Recognition of an N-acetyltransferase by a nanobody

A surface that mixes carboxylates with aliphatic and aromatic side chains sets a binder two tasks. It must cover the nonpolar groups closely, and it must compensate any charged group that it deprives of water. The site considered here, on an N-acetyltransferase from Thermodesulfobacteriota, is such a surface, and the binder is a nanobody of 123 residues. All structures and outcomes described are model predictions, not experimental results.

Target sequence: MGRPQPFIIRPARAADLPALTALLELLFSIEEDFSFDEALQRQGLGLLLDSQEAVILVAELQDRVIGMCTGQLLISTAIGGPKVVVEDVVVLPGHHRCGVGSRLLEELAAWARRRGASRLQLLADRNNQPALGFYSHQGWHKTRLICLCKEI

Starting nanobody: QVQLVESGGGLVQPGGSLRLSCAASGFTFSKELMTWVRQAPGKGPEWIATITASGNTYYDDSTKGRFTISRDNAKNTLYLQMTSLKPEDTALYYCAKNMLVMPRAKRAKKVYRGPGTQVTVSS

Computed backbone of the complex, before any changes:
Amino acid sequence: MGRPQPFIIRPARAADLPALTALLELLFSIEEDFSFDEALQRQGLGLLLDSQEAVILVAELQDRVIGMCTGQLLISTAIGGPKVVVEDVVVLPGHHRCGVGSRLLEELAAWARRRGASRLQLLADRNNQPALGFYSHQGWHKTRLICLCKEI
Amino acid sequence: QVQLVESGGGLVQPGGSLRLSCAASGFTFSKELMTWVRQAPGKGPEWIATITASGNTYYDDSTKGRFTISRDNAKNTLYLQMTSLKPEDTALYYCAKNMLVMPRAKRAKKVYRGPGTQVTVSS
């Protein structure tokens, strides 16, 4: 049970949409700020699959999708080039202690480097110590900036 | 306030079956992800199964095929049907609203759990 399983990280395909939608349901079920709507999530995933400026990575074990993350390129004038905004990091229950989240982020960093990006960024709740601990162990650091939102 | 009350545990012989129930109140049950967890004496918590609001189910490999999670949204009740019980299944079983998912980029909801119901498998 606790021993590593041979899983791979790969870009998502259109055939993965049902599994990806299920992963987003899990993620949004546990997040305070979002709710799950299958049609909206399928639409968003489809847009990411079709974009040359984005990637969906999946973790696959024995033909099952067990985790995902997404990345989108954004031009930063401060960097003078692209950075990657990371979203949708989720791993199925029962696979949390197998290094899947770390491998997804490593492959996302590799994708980002191939696109010329020098930075990854994500948002996390300052009070979510388990997530902050995970990201800190992976070499991420906090900034003093906060996210502000306005409906338009 | 969220309340979760488990029932249906007890003493059962190896090979037997039990159906656990979890009565939920204080939240909109039909919109929430629900989870069963067990803990045996001297061991850490062990995730058993999760069911989403849409009815998708996920199982730990050790109990897959023997345990079935289900929900009745009209009765605000979560179930765990257990069959082919083994002495290794002896544990305190509890249900939880939500589950711990790491790593995350966003704010996680609080996990609420019930006090549990004891299952003892012994001849």

Residues are numbered sequentially along each chain, without an antibody numbering scheme. At the start, the binder's CDR2 loop meets target Glu25 and Leu26, while CDR3 runs along target Ser29 to Asp33 and reaches Glu87, His96 and Asp125. Each mutant is made from the best design so far and compared with it.

1. The P103R mutant is predicted to bind less avidly than the starting design. Binder Pro103, in CDR3, only grazes target Phe134, and with arginine the complex has no reliable modelled arrangement. Proline restricts the backbone, so its value may lie in shaping the loop. Proline stays.

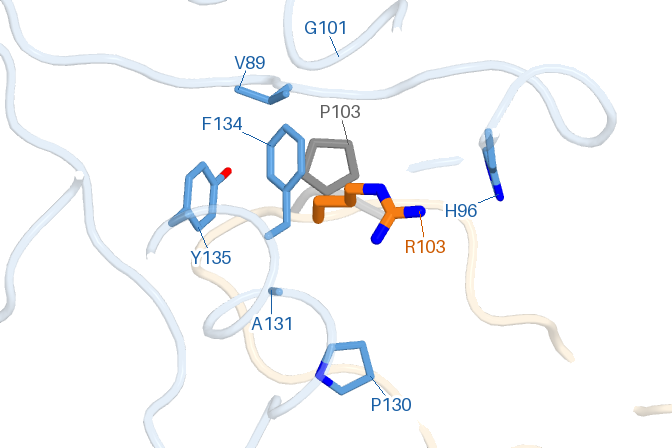
P103R, with the old side chain in gray, the new one in orange and target residues, including His96, Phe134 and Tyr135, in blue. Only one of the repeated predictions is pictured each time, with dashes for its possible hydrogen bonds; the text counts only contacts that most of the models share.

2. Computationally, the binder carrying R104F binds more favorably than the starting design. Binder Arg104 makes only marginal contact with target Val89, Ala131 and Tyr135, whereas phenylalanine settles against target Val89, Val90, Val91, Gly101 and Phe134. Binder Leu100 and Met102 also gain contacts, with target Pro93 and Val90 respectively. This largely nonpolar pocket probably suits an aromatic ring better than a charge that is costly to bury. R104F is carried forward.

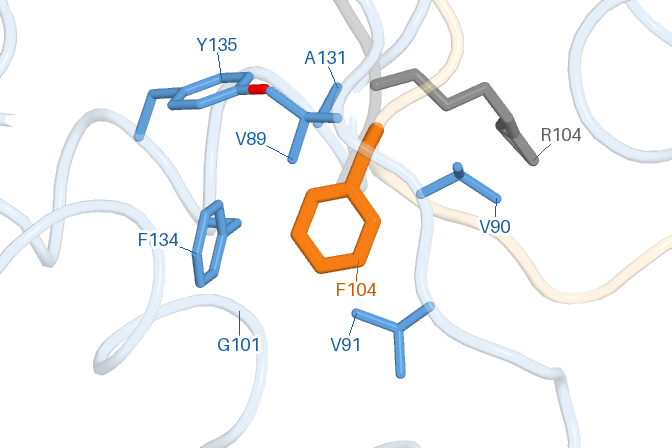
R104F among target Val89, Val90, Val91, Gly101, Phe134 and Tyr135.

3. With K106R, the binder roughly matches the best design so far in predicted binding. Binder Lys106 forms a salt bridge with target Glu87 and rests against target Glu31 and Leu123. Arginine keeps that bridge, adds one to Glu31 and reaches target Phe34. The extra contacts bring no clear advantage, and lysine is retained.

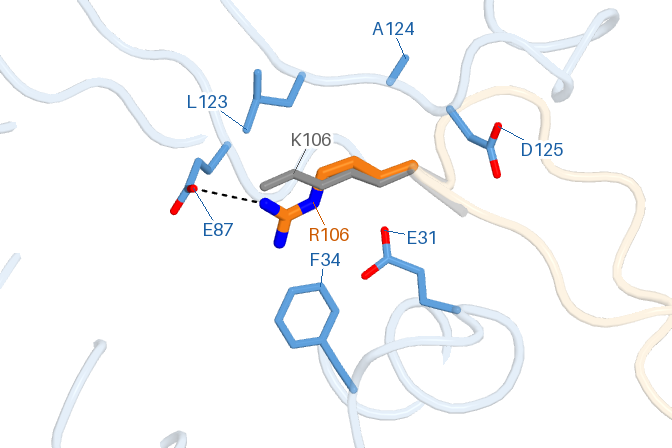
K106R with target Glu31, Phe34, Glu87, Leu123 and Asp125.

4. Following Y58K, F104V and K109L together, the binder is expected to bind far more weakly. Beforehand, binder Tyr58 covers target Leu26 and Leu92, binder Phe104 fills the nonpolar pocket, and binder Lys109 hydrogen-bonds to the backbone of target Ser29 and Ile30. The mutant cannot be placed with confidence, so its contacts are unknown. Any of the replacements could contribute to the loss, and none is kept.

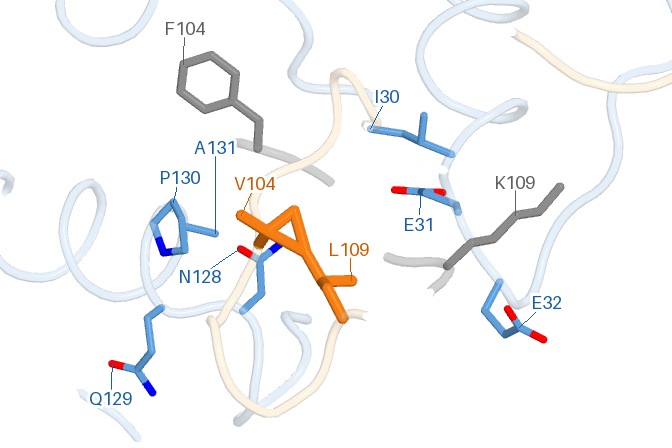
F104V and K109L laid onto the earlier design's pose, near target Ile30, Glu31, Glu32 and Asn128.

5. Given Y59H, the model expects essentially unaltered binding. Neither tyrosine nor histidine at this CDR2 position holds a steady contact with the target, which probably explains the tolerance. A backbone hydrogen bond between binder Val101 and target His96 disappears at no evident cost. The binder keeps Tyr59.

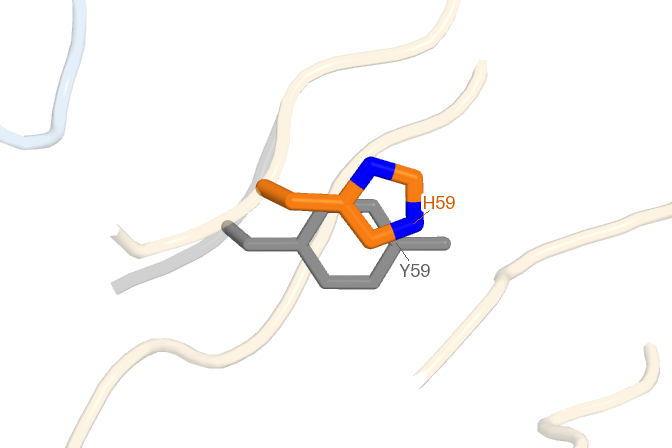
Y59H, with no target residue near enough to be drawn.

6. A105L in the binder leaves predicted binding about as it is. Binder Ala105 touches target Glu31 and makes a backbone hydrogen bond to target Asn128. Leucine preserves both and extends to target Ile30. Packing is gained elsewhere, including binder Pro103 against target Phe134, while binder Val101 loses its bond to target His96. There seems to be room for the larger side chain but little reward, and alanine remains.

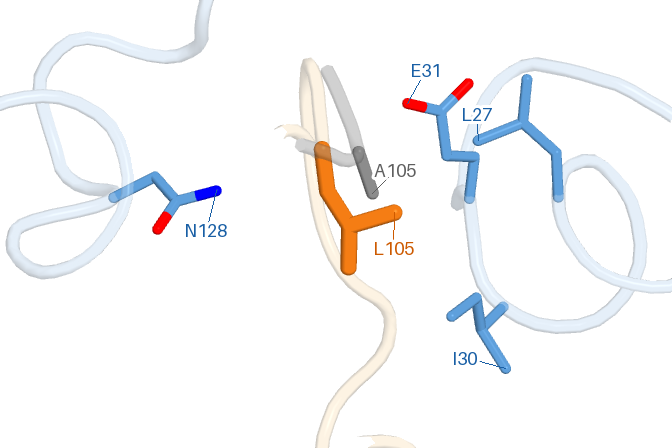
A105L beside target Leu27, Ile30, Glu31 and Asn128.

7. The M102L mutant is predicted to bind more avidly than the best design so far. Binder Met102 lies against target Leu26, Ile30 and Val90, and leucine adds target Leu27 to these. Binder Phe104 gains target Tyr135, although binder Leu100, Val101 and Ala105 each give up a contact. The branched, less flexible leucine may fit this aliphatic patch at a smaller cost in conformational freedom. M102L is carried forward.

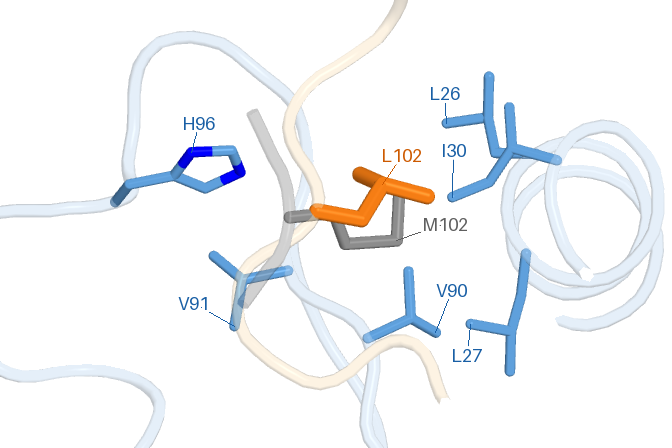
M102L with target Leu26, Leu27, Ile30 and Val90.

8. In the computation, the binder carrying V101N binds less favorably than the best design so far. Binder Val101 only brushes target His96, whereas the asparagine residue makes a backbone hydrogen bond to it. However, binder Leu102 loses target Leu27 and binder Phe104 loses target Tyr135. The new bond apparently does not repay the disturbed packing, so valine stays.

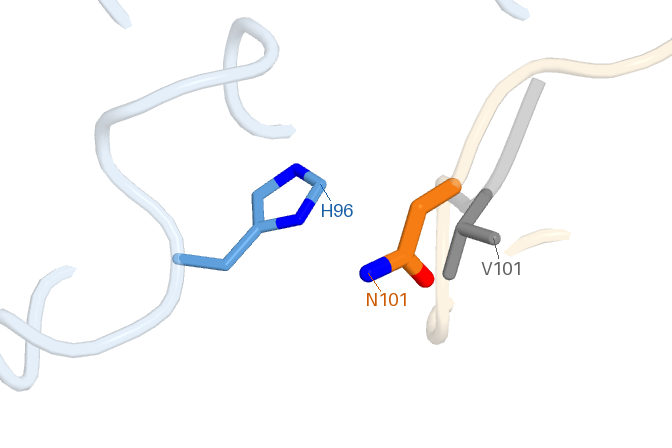
V101N next to target His96.

9. Carrying K110P, the binder is about level with the best design so far in modelled binding. Lysine and proline alike make only glancing contact with target Glu32, which suggests that the positive charge contributes little here. The replacement is not adopted at this step.

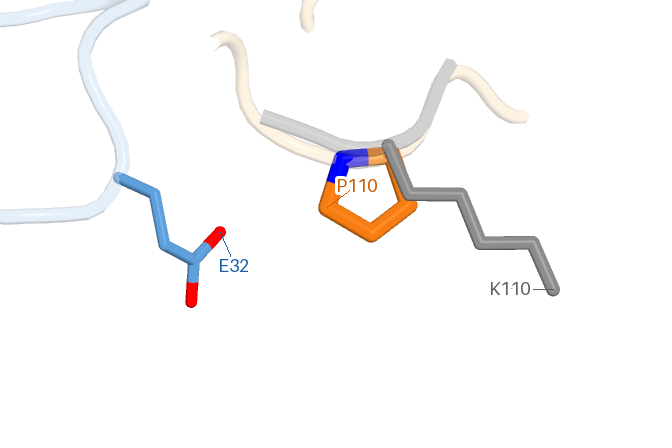
K110P next to target Glu32.

10. Following L33P, predicted binding is much weaker. Both leucine and proline at this CDR1 position rest on target Ser29, but contacts change elsewhere. Binder Leu100 exchanges target Pro93 for Ile30, binder Leu102 loses target Leu27, and binder Trp47 and Val101 gain some packing. Proline lacks a backbone NH and may distort the structure supporting CDR3, though the contacts alone do not explain so large a loss. Leucine is retained.

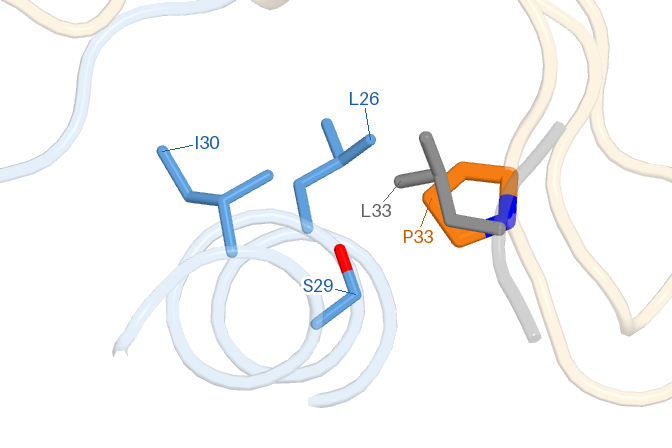
L33P with target Leu26, Ser29 and Ile30.

11. Given R107H, the model expects greatly diminished binding. Binder Arg107 forms a salt bridge with target Asp33 and a main-chain hydrogen bond with target Glu32. Histidine still lies against target Glu32 and Asp125 but makes neither bond. Being shorter and mostly uncharged at neutral pH, it is probably a poor partner for this acidic loop. Arginine stays.

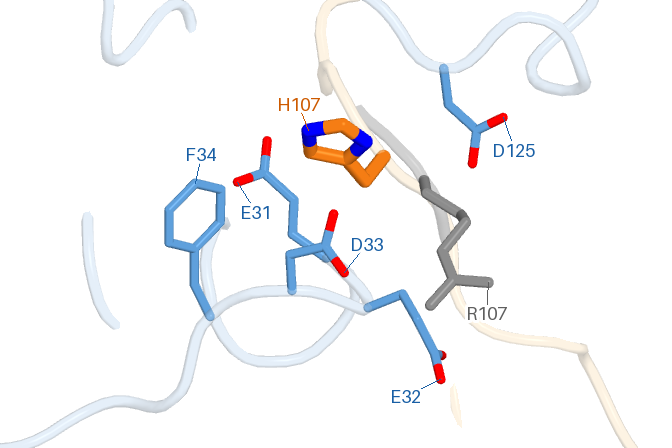
R107H among target Glu31, Glu32, Asp33 and Asp125.

12. F104V alone sharply weakens computed binding. Binder Phe104 contacts target Val89, Gly101, Phe134 and Tyr135. Valine instead sits against target Leu27, Ile30 and Glu31, with a backbone hydrogen bond to Asn128. The binder shifts, and its Tyr58 and Leu102 both lose target Leu26. Valine appears too small to anchor the loop in the pocket, which may also account for some of the loss in mutant 4. Phenylalanine is kept.

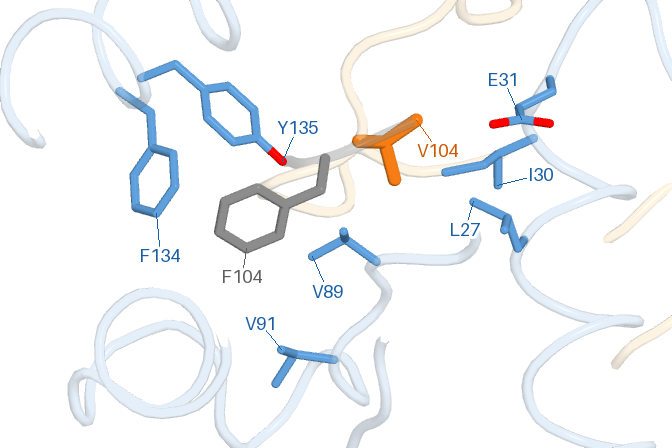
F104V with target Leu27, Ile30, Glu31, Val89, Phe134 and Tyr135.

13. The K106R mutant, now made in the binder containing Leu102, is predicted to bind far less avidly than the best design so far. As in mutant 3, arginine bridges target Glu31 and Glu87 and touches target Phe34, where lysine bridges only Glu87. These contacts do not explain the loss. The differing outcomes suggest that tolerance in one background need not transfer to another, even a very similar one. Lysine remains.

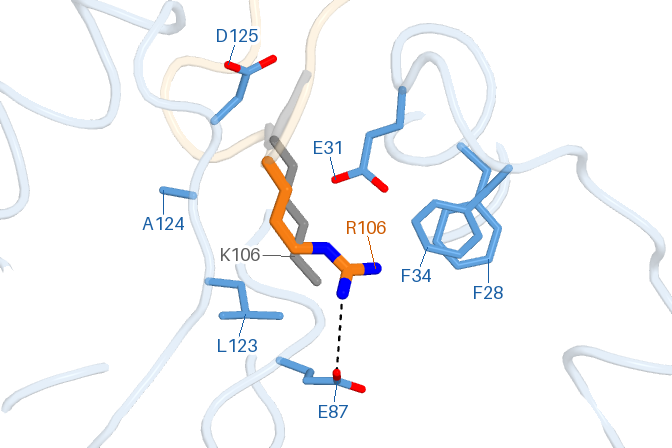
K106R with target Phe28, Glu31, Phe34, Glu87 and Leu123.

14. Computationally, the binder carrying N56R, A108R and K110P binds more favorably than the best design so far. Binder Asn56, in CDR2, hydrogen-bonds to target Glu25, whereas arginine forms salt bridges with target Glu25 and Glu38 and lies against target Ala22. Binder positions 108 and 110 touch the target only lightly before and after, although Arg108 is near several of its carboxylates. The new bridges are a plausible cause, and K110P alone changes little, but no mutant separates N56R from A108R. All three replacements are carried forward.

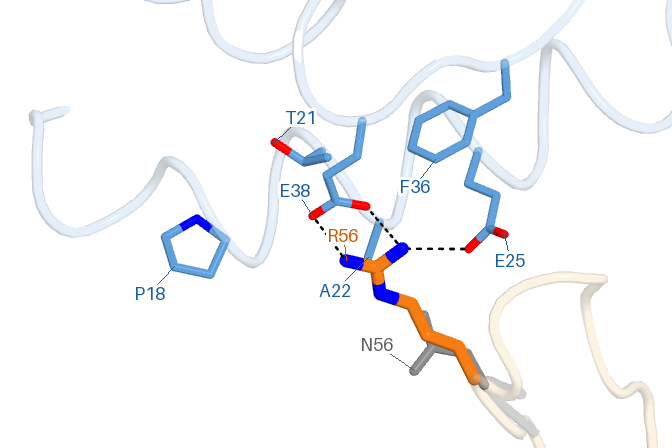
N56R with target Ala22, Glu25, Phe36 and Glu38.

15. With S54L, R108Y and P110H, the binder falls far short of the best design so far in predicted binding. Binder Leu54 keeps the backbone hydrogen bond to target Glu25 and reaches target Phe36, but lacks the bond made by the serine hydroxyl. Binder Tyr108 gains packing against target Ile30 and Asn128, while binder His110, like proline, scarcely meets target Glu32. Losing a hydroxyl and a positive charge beside acidic residues may outweigh the added packing, though the individual effects are unresolved. None is kept.

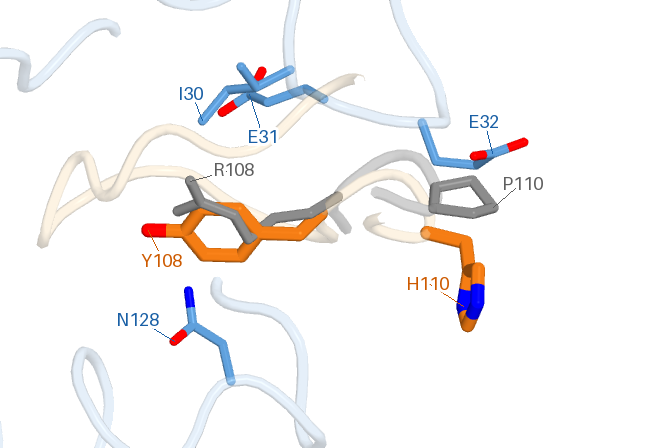
R108Y and P110H near target Ile30, Glu31, Glu32 and Asn128.

16. Following A105V, K106F and K109R, the binder is expected to bind much more weakly. Binder Val105 adds contact with target Glu31, and binder Arg109 adds hydrogen bonds to the backbone of target Phe28, Glu31 and Phe34. Binder Phe106 lies against target Glu31 and Leu123 but cannot form lysine's salt bridge with target Glu87. Leaving that carboxylate unpaired is a plausible cost, although K106F is not tested alone. These replacements are set aside.

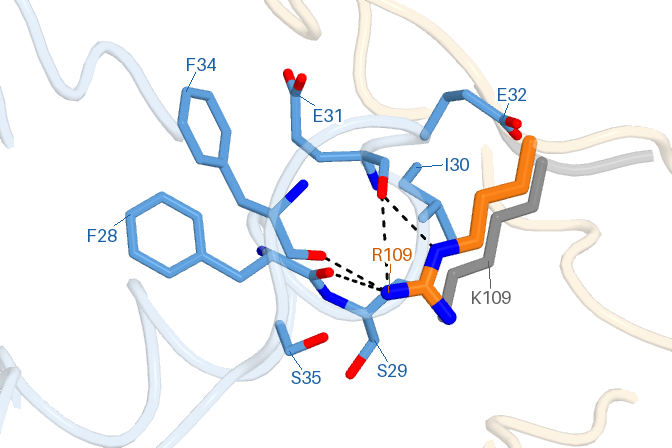
K109R alongside target Phe28, Ser29, Ile30, Glu31, Glu32 and Phe34.

The best design overall is mutant 14, which differs from the start by N56R, M102L, R104F, A108R and K110P. It is predicted to bind far better than the starting nanobody, and its interface is modelled with confidence.

Final sequence: QVQLVESGGGLVQPGGSLRLSCAASGFTFSKELMTWVRQAPGKGPEWIATITASGRTYYDDSTKGRFTISRDNAKNTLYLQMTSLKPEDTALYYCAKNMLVLPFAKRRKPVYRGPGTQVTVSS

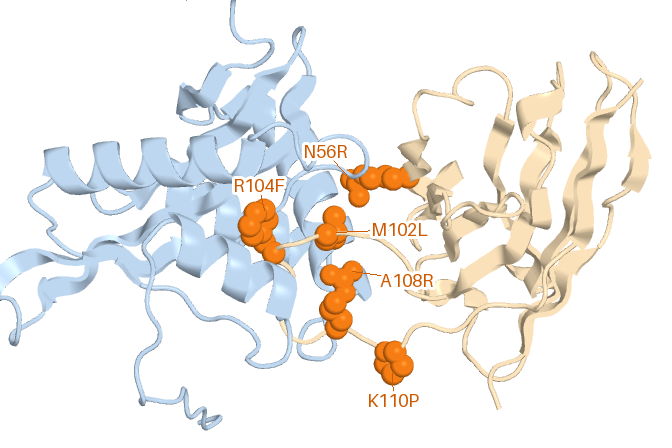
The final complex, with the target in pale blue, the binder in pale orange and the side chains that differ from the start as orange spheres.

For this target, the predictions favor a CDR3 with a nonpolar center followed by positive charges. Binder position 104 does best with phenylalanine, set against target Val89, Gly101, Phe134 and Tyr135, and position 102 with leucine, against target Leu26, Ile30 and Val90. Binder Val101 and Pro103 may help to position them. Binder Lys106 and Arg107 then pair with target Glu87 and Asp33, while binder Lys109 holds the backbone of target Ser29 and Ile30.

In CDR2, the favored design surrounds target Glu25 with the hydroxyls of binder Thr52 and Ser54 and the charge of binder Arg56, which also reaches target Glu38. Binder Tyr58 covers target Leu26 and Leu92. These preferences are less certain, since they rest on modelled contacts and combined replacements.

On the binder, the predictions argue against a small or charged residue at 104, asparagine at 101, arginine at 103, proline at 33 and histidine at 107, and even arginine is an unreliable substitute for Lys106. Additional contacts do not by themselves improve predicted binding. The favored binder fills the nonpolar pocket while keeping charged or hydrogen-bonding partners for the carboxylates nearby.